# A nanobody against the bS18-alanine N-acetyltransferase of Desulfobulbus

How does a protein grip a surface where opposite charges lie among aromatic rings and prolines? Covering the nonpolar groups is generally favorable, but a charge that loses its water needs a polar partner in return. That was the problem posed by a patch of strands and loops on our target, the [ribosomal protein bS18]-alanine N-acetyltransferase from Desulfobulbus sp.

Here is the target sequence: MIVRQAQAGDLLAMLAVEREGMSPPWSAGQLESELCHPASRVFIAELDGSCAGYIAFRVSFPEAEMLRLVVSPVQRHKGVGGNLMRSGLHTLADSGLTVCFLEVRQSNEVARALYRRFGFIRIGKRPGYYRDPREEAVVMQCDM

The starting binder was this 112-residue nanobody: EVQLVESGGGLVQAGGSLRLSCVASGIDISGRNLAWYRQPPGNERDWVATIFRENTFYADSVKGRFTVSRDNAKNTLYLQMNSLEPEDTATYYCWDLRKDIWGQGTLVTVSS

Computed backbone of the complex, before any changes:
């Protein structure tokens, strides 16, 4: 498994994974905008030459926000999410970032457990943050 | 509705000073991660400075010359720019990390 910085040429592969793995998915325009955003840092995981998932951050020194972690459904349980987290956070820490935060659905126990393994702790909540269904977000933060 | 509105740009001689303002509405800027970026003519936006809580951070090209600050009572972010050089000519934007909101920009032109 290889984790590397995403490039503009990865857009279609990332969009395919997005549409398979997220509800609601980002649009092609939203994903393209993120790849071009001056504050964005996007990493792609490759397994056997194919995109297995990606992780997106926005950074503003010394802080990062993890915007998205997407794993292809057919590549789940192969450590893709963990490798994206490890490689992404390590790269951000090497560049001098010291804190990362994220929002996650209260009900998403699998994701929350993964984030706790990387040192994220709950710091707050946002009632009614998510839609379809309406749900509270848990806000988590880690020191890097 | 969240808005950031920059002002204070203009024409200035090399060696001069300007103070930019970014007035926020729809959010409370206290403690938030806010940044200044600049876009030189024909180039991409480059990071200039960030304020987060009590701490400030600067790009190497502006260290010692620029100072970012905020006034929580006025909900306003500032960029004090001293010892301006022609290379500082750019449109300056403020940006909020959490909302991913940019202002419209304010043009700074530094003449030699």
């Amino acid at each position: 498994m290889i984790v590397r910085q995403a490039q503009a040429g990865d857009l279609l592969a990332m969009l395919a994974v997005e549409r398979e793995g997220m509800s609601p998915p980002w649009s092609a325009g939203q994903l393209e905008s993120e790849l071009c955003h001056p504050a964005s840092r996007v990493f792609i995981a490759e397994l056997d030459g194919s995109c297995a998932g990606y992780i997106a951050f926005r950074v503003s020194f010394p802080e990062a926000e993890m915007l998205r972690l997407v794993v292809s459904p057919v590549q789940r349980h192969k450590g893709v999410g963990g490798n994206l987290m490890r490689s992404g956070l390590h790269t951000l820490a090497d560049s001098g970032l010291t804190v990362c935060f994220l929002e996650v659905r209260q009900s998403n126990e699998v994701a929350r457990a993964l984030y706790r393994r990387f040192g994220f702790i709950r710091i707050g909540k946002r009632p009614g943050y998510y839609r379809d269904p309406r749900e509270e977000a848990v806000v988590m933060q880690c020191d890097m | 509705e969240v808005q950031l509105v920059e002002s204070g740009g203009g024409l200035v001689q090399a060696g001069g000073s300007l103070r930019l303002s970014c007035v926020a509405s729809g959010i409370d800027i206290s403690g938030r991660n806010l940044a200044w970026y600049r876009q030189p003519p024909g180039n991409e936006r480059d990071w200039v400075a960030t304020i987060f809580r009590e701490n400030t951070f600067y790009a190497d090209s502006v260290k010692g010359r620029f100072t970012v600050s905020r006034d929580n009572a006025k909900n306003t972010l500032y960029l004090q720019m001293n010892s301006l050089e022609p290379e500082d000519t750019a449109t300056y934007y403020c940006w909020d990390l959490r909302k991913d909101i940019w202002g419209q920009g304010t043009l700074v032109t530094v003449s030699s």

Nothing was measured at the bench: every structure and every effect on binding was a model's prediction. Residues are numbered sequentially along each chain, not by an antibody scheme.

The target's strands presented Arg58, Val59, Ser60, Glu63, Ala64, Glu65 and Phe101, and its loops added His37, Pro38, Ala39, Phe61 and Pro62. The nanobody met this surface with its three CDR loops and part of its framework. A script made each variant by changing the best binder so far, which we will call the incumbent.

1. We begin with Arg98Ala, in the binder's CDR3. The arginine had formed a salt bridge with target Glu63 and rested against Phe101, though it also lay near the like charge of target Arg126. After the change, the binder showed a loss in predicted affinity relative to the incumbent. The variant could not be placed reliably on the target, but the lost bridge and packing probably outweighed any relief from repulsion.

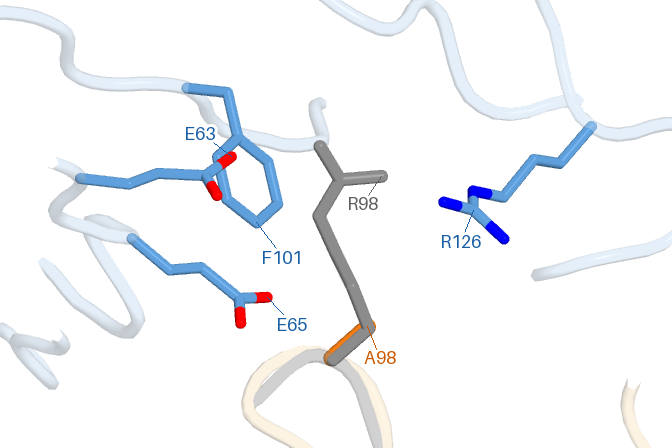
Arg98Ala laid onto the incumbent's pose, with the old side chain gray, the new one orange, and target Glu63, Glu65, Phe101 and Arg126 blue. Each close-up shows one of several predicted models, with close polar atoms joined by dashes; the description keeps to bonds found in a majority of the models.

2. Phe52Lys replaced a CDR2 ring that lay against target Pro62 and Glu63. In the model, this variant performed worse than the incumbent, and its binding geometry was uncertain. A lysine might seem a natural partner for glutamate, but a flexible, charged chain was probably a poor substitute for a flat face against proline.

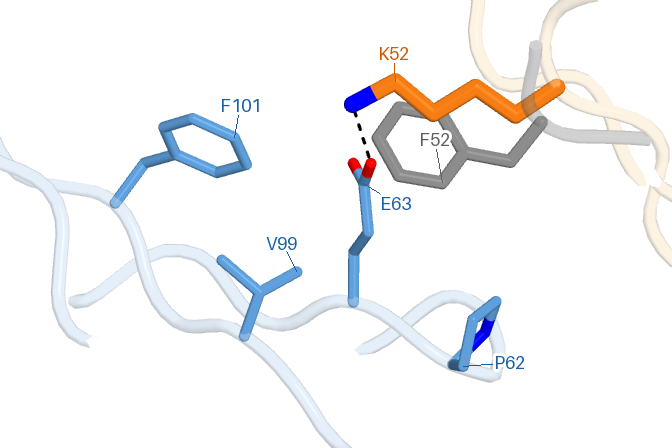
Phe52Lys beside target Pro62, Glu63, Val99 and Phe101.

3. Asn33Tyr/Trp95Leu altered CDR1 and CDR3 together. The asparagine had hydrogen-bonded to target Ser60 and Glu63, including the serine's backbone, while the tryptophan covered target His37, Ala39 and Ser60. The calculation suggested poorer binding and gave no dependable structure. Either disrupted hydrogen bonds or a smaller packing surface could have been responsible.

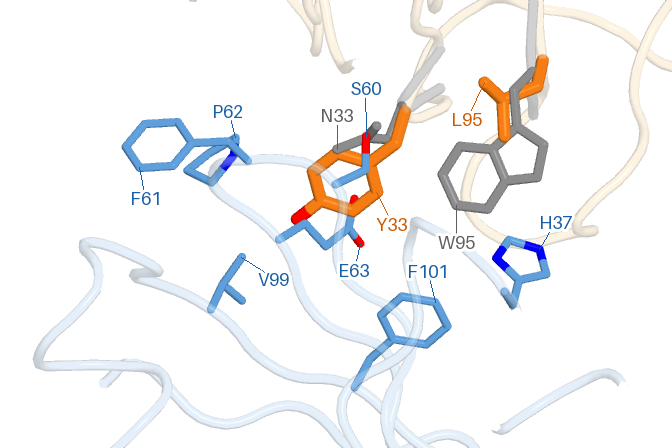
Asn33Tyr/Trp95Leu overlaid on the incumbent's pose, near target His37, Ser60, Phe61 and Glu63.

4. Phe52Asn/Arg98Tyr exchanged the ring on target Pro62 and Glu63 for a small amide, and the arginine bridging to Glu63 for a neutral ring. This binder was a weaker predicted hit than the incumbent, which remained the starting design. Its contacts could not be established. Both positions had already suffered from single substitutions, so either change may have contributed.

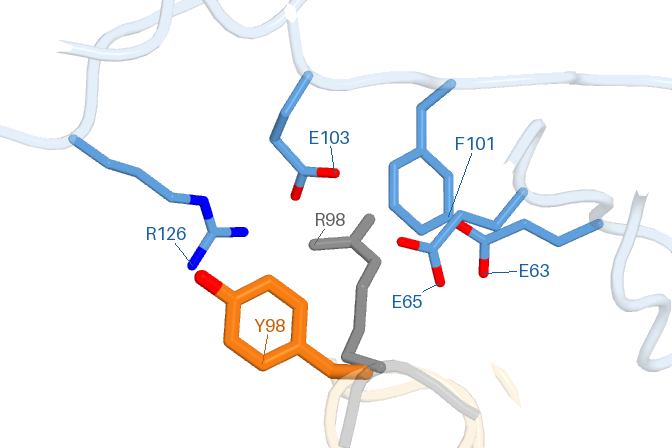
Arg98Tyr superimposed on the incumbent's pose, with target Glu63, Glu65, Phe101 and Arg126.

5. Asp28Thr/Phe57Tyr paired a CDR1 residue that had no lasting contact with a CDR2 ring that sat on target Phe61 and Pro62. The computed effect was to strengthen binding, and both changes passed into a new incumbent. Tyr57 kept the same packing partners, and Thr28 made no stable contact either. The contacts therefore did not explain the gain or say which change produced it.

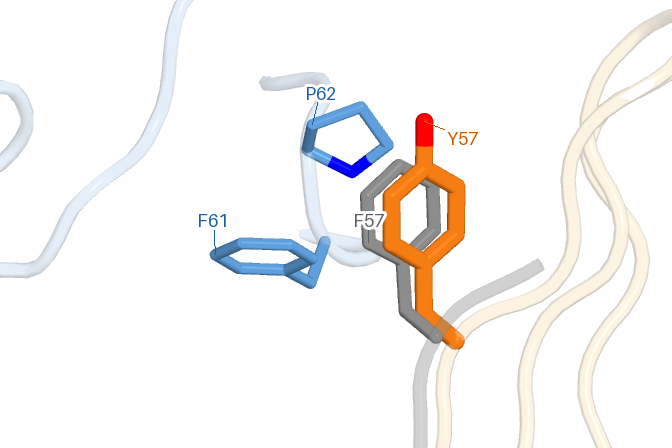
Phe57Tyr next to target Phe61 and Pro62.

6. Leu97Phe/Asp100Tyr put two rings into CDR3. The leucine had touched target Arg58, Ser60 and Glu63. The aspartate had lain against target His37 and Arg58, with a hydrogen bond to the first and a salt bridge to the second. With the binder so modified, its predicted affinity fell. No trustworthy complex emerged, and although the lost charge pair was a plausible cause, this variant alone could not separate the two changes.

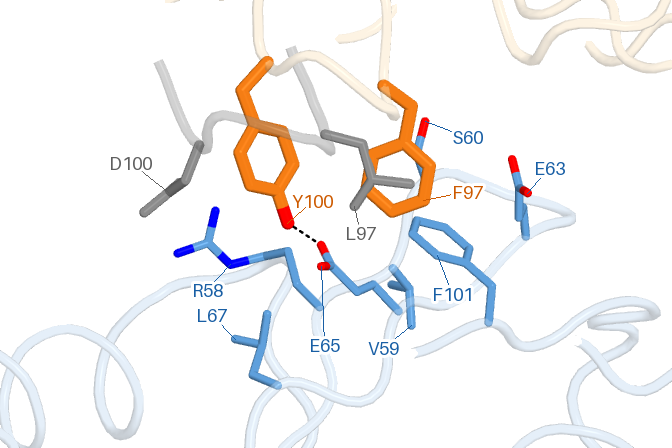
Leu97Phe/Asp100Tyr among target Arg58, Ser60, Glu63, Glu65 and Phe101.

7. Asp100Tyr was then made alone, replacing the binder's partner for target His37 and Arg58. After this change, the model showed a large loss in affinity relative to the incumbent and could not settle on a bound arrangement. Here the damage belonged to one position. The likely reason was that a bulky, neutral ring could not stand in for a compact carboxylate beside arginine and histidine.

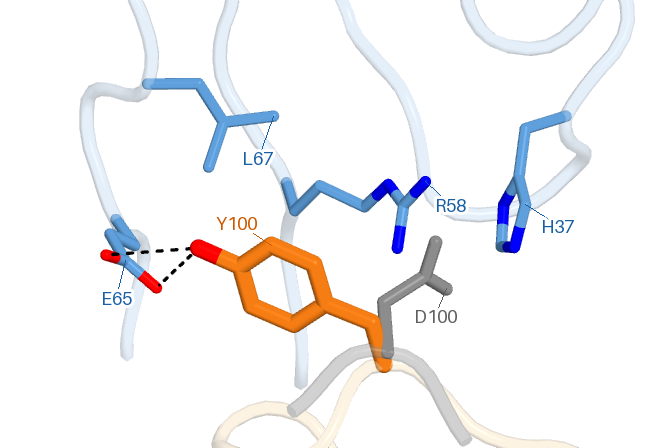
Asp100Tyr with target His37, Arg58, Glu65 and Leu67.

8. Arg98Pro/Asp100Asn changed the CDR3 residues that formed salt bridges with target Glu63 and Arg58, respectively. The variant was predicted to perform far worse than the incumbent, and its placement was unreliable. Asparagine keeps roughly the shape of aspartate without the charge, while proline restricts the backbone. Lost charge pairing, a distorted loop or both could account for the result.

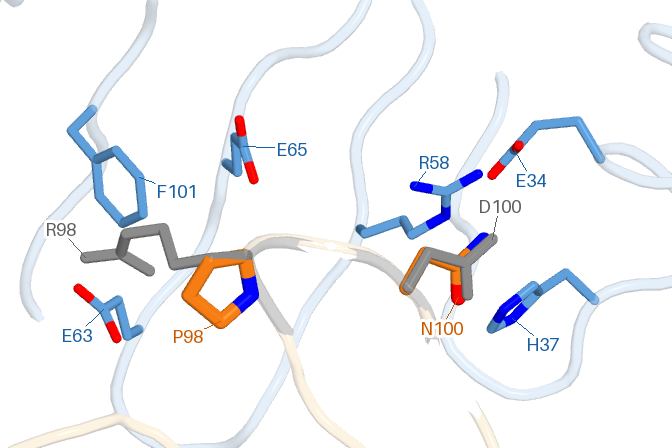
Arg98Pro/Asp100Asn laid onto the incumbent's pose, near target His37, Arg58, Glu63 and Phe101.

9. Phe52Ser/Leu97Thr placed small hydroxyl-bearing side chains where the binder's ring had met target Pro62 and Glu63, and where its leucine had met Arg58, Ser60 and Glu63. The prediction pointed to much poorer binding, with no clear picture of the new contacts. Presumably too much nonpolar surface had been removed, though the share of each change was unknown.

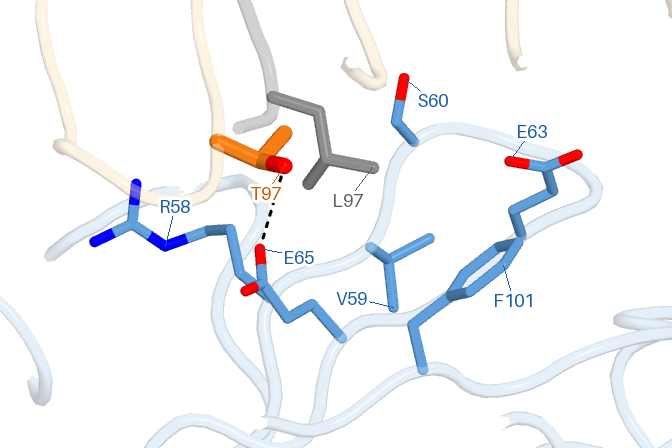
Leu97Thr beside target Arg58, Val59, Ser60, Glu63 and Phe101.

10. Asn55Asp/Thr56Pro changed two CDR2 neighbors, neither in regular contact with the target. The resulting binder was a stronger predicted hit and became the incumbent, carrying both changes forward. The new residues also made no persistent contact, so the interface offered no explanation. Proline may have stiffened the loop, or the added charge may have mattered, but both ideas are conjecture.

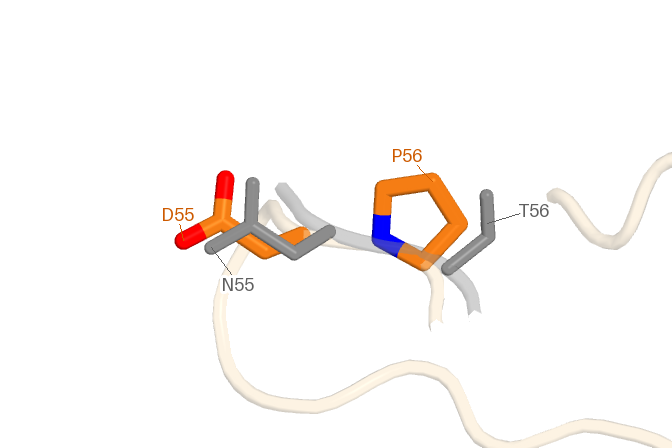
Asn55Asp/Thr56Pro, with no target residue near enough to be drawn.

11. Leu97Phe was made alone, at a CDR3 leucine that in this incumbent touched target Arg58, Ser60, Glu63 and Phe101. What it did to predicted binding was strengthen it greatly, and the variant became the incumbent. The ring kept those partners and also reached target Val59 and Ala64, which suggests that it covered the strand surface more fully.

The surrounding interface shifted too. Binder Asn33 gained packing against target Ser60 and a hydrogen bond to the Phe61 backbone, and binder Tyr37 picked up target Pro38. Meanwhile, binder Thr50 lost its packing and backbone hydrogen bond with target Phe61, and binder Trp102 left target His37. In hindsight, Asp100Tyr had probably masked a useful change in variant 6.

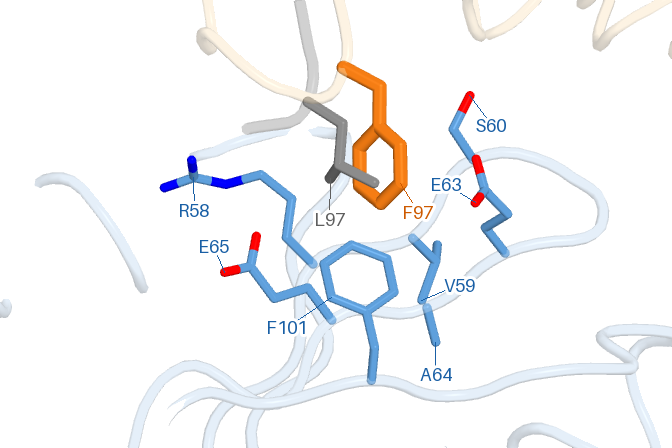
Leu97Phe with target Arg58, Val59, Ser60, Glu63, Ala64 and Phe101.

12. Phe97Asn put an amide in place of that ring, which spanned target Arg58 through Ser60, Glu63, Ala64 and Phe101. With this modification, computed affinity fell sharply, and the bound geometry became uncertain. Although several of those target residues are polar, the position seemed to call for broad packing more than for hydrogen bonding.

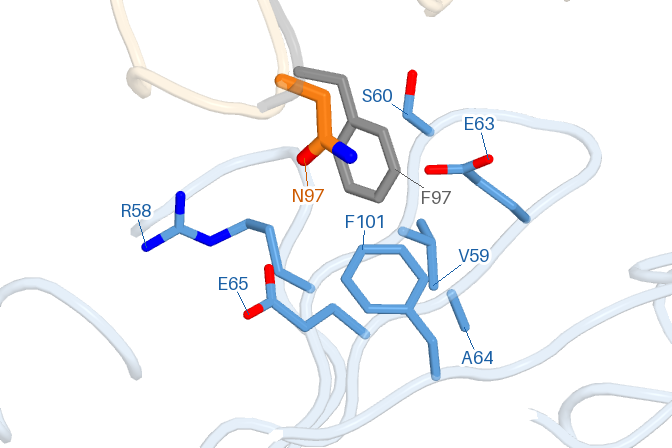
Phe97Asn among target Arg58, Val59, Ser60, Glu63, Ala64 and Phe101.

13. Tyr57His/Asp100Asn changed the CDR2 ring on target Phe61 and Pro62, along with the CDR3 carboxylate that engaged target His37 and Arg58. Afterward, the binder showed a large loss in expected affinity, and its contacts could not be assigned. Neutralizing position 100 was again a suspect, but the smaller, more polar histidine may also have packed less well.

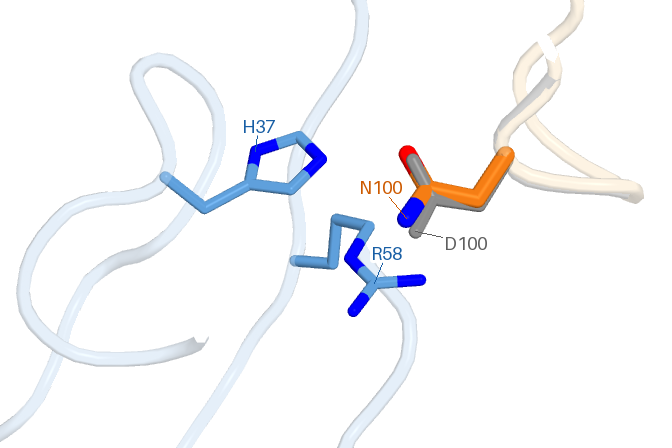
Asp100Asn overlaid on the incumbent's pose, beside target His37 and Arg58.

14. Phe52Leu/Phe97Gln replaced two binder rings, one against target Pro62 and Glu63 and the other across the strands around target Ser60. As modelled, the variant performed far worse than the incumbent and lacked a convincing docked structure. Leucine is nonpolar and glutamine has reach, but neither offers an aromatic face, which may have mattered at either position.

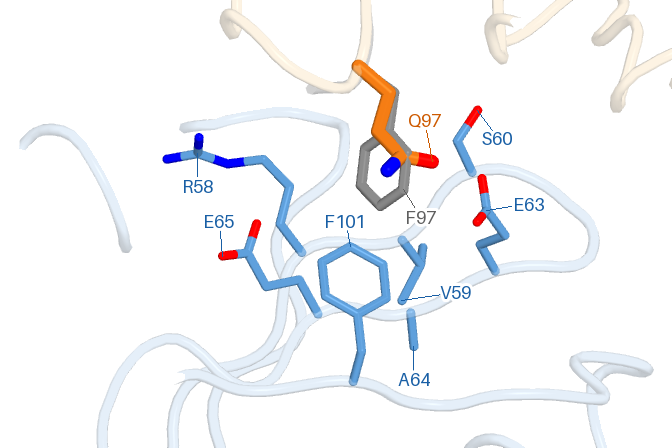
Phe97Gln superimposed on the incumbent's pose, with target Arg58, Ser60, Glu63, Ala64 and Phe101.

15. Trp95Tyr/Asp100Glu changed the CDR3 tryptophan lying over target His37, Ala39, Arg58 and Ser60, and the aspartate paired with His37 and Arg58. The calculation suggested much poorer binding and left the new contacts unresolved. Since both aromatic character and charge were preserved, size and geometry probably mattered at one or both positions: tyrosine covers less area, and glutamate is a methylene longer.

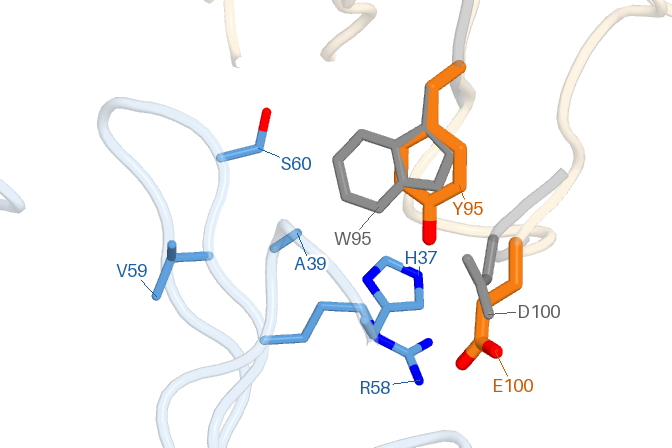
Trp95Tyr/Asp100Glu laid onto the incumbent's pose, near target His37, Ala39, Arg58 and Ser60.

16. Tyr57Asp/Asp100Asn introduced a carboxylate where the binder's ring met target Phe61 and Pro62, and removed the one facing target His37 and Arg58. This binder was a far weaker predicted hit than the incumbent, with no well-defined placement. A charge against that nonpolar loop would probably be costly, though its effect could not be separated from the loss of the salt bridge.

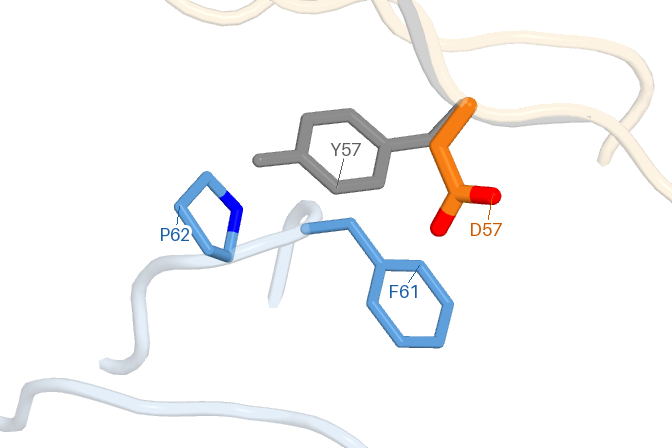
Tyr57Asp overlaid on the incumbent's pose, next to target Phe61 and Pro62.

17. Asn33Ser/Asp100Leu altered two polar contacts. The CDR1 asparagine had hydrogen-bonded to the backbone of target Ser60 and Phe61 and to the side chains of Ser60 and Glu63, while the aspartate held target His37 and Arg58. The predicted effect was to weaken binding severely, and no reliable complex was obtained. Serine may have been too short to sustain the network, and leucine could offer neither a hydrogen bond nor a charge.

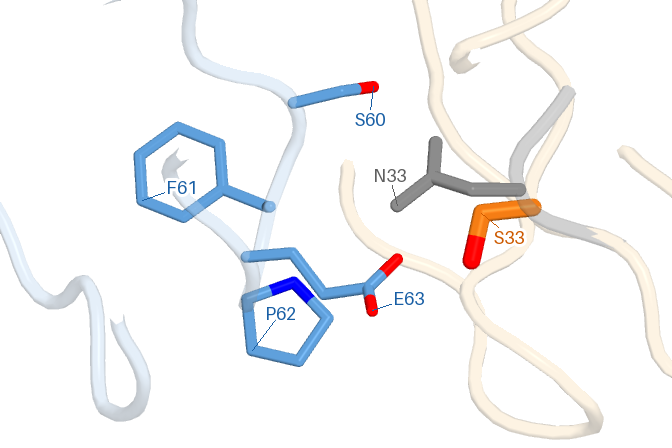
Asn33Ser superimposed on the incumbent's pose, with target Ser60, Phe61, Pro62 and Glu63.

The best design overall was therefore variant 11, which carried Asp28Thr/Asn55Asp/Thr56Pro/Phe57Tyr/Leu97Phe. It was predicted to bind far better than the starting nanobody, through an interface modelled with confidence.

Its sequence was: EVQLVESGGGLVQAGGSLRLSCVASGITISGRNLAWYRQPPGNERDWVATIFREDPYYADSVKGRFTVSRDNAKNTLYLQMNSLEPEDTATYYCWDFRKDIWGQGTLVTVSS

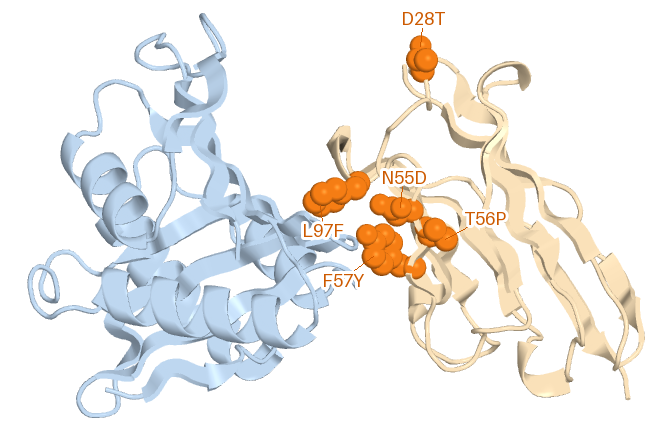
The whole final complex, with the target pale blue, the binder pale orange, and side chains that differ from the start shown as orange spheres.

So what does this target want from a binder? The predictions favor broad aromatic packing around a few well-placed polar groups. On the binder, that means phenylalanine at 97 across the target's strands, the clearest single gain, and phenylalanine at 52 against target Pro62 and Glu63. They also favor aspartate at 100, facing target His37 and Arg58; every variant that replaced it was predicted to bind less well. Binder Arg98 was preferred to alanine, although it made no steady contact in the final complex.

On the less direct evidence of paired changes, the predictions favor binder Trp95 over target His37 and Ala39, tyrosine or phenylalanine at 57 on target Phe61 and Pro62, and binder Asn33 for hydrogen bonds around target Ser60. The binder's framework completed the interface, with Tyr37, Arg45 and Trp102 on target Pro38 and Trp47 on target Phe61, though these were never varied. What the predictions discourage is trading the rings for smaller, polar or charged side chains, even beside a charged target residue, and giving up the short carboxylate that pairs with target Arg58.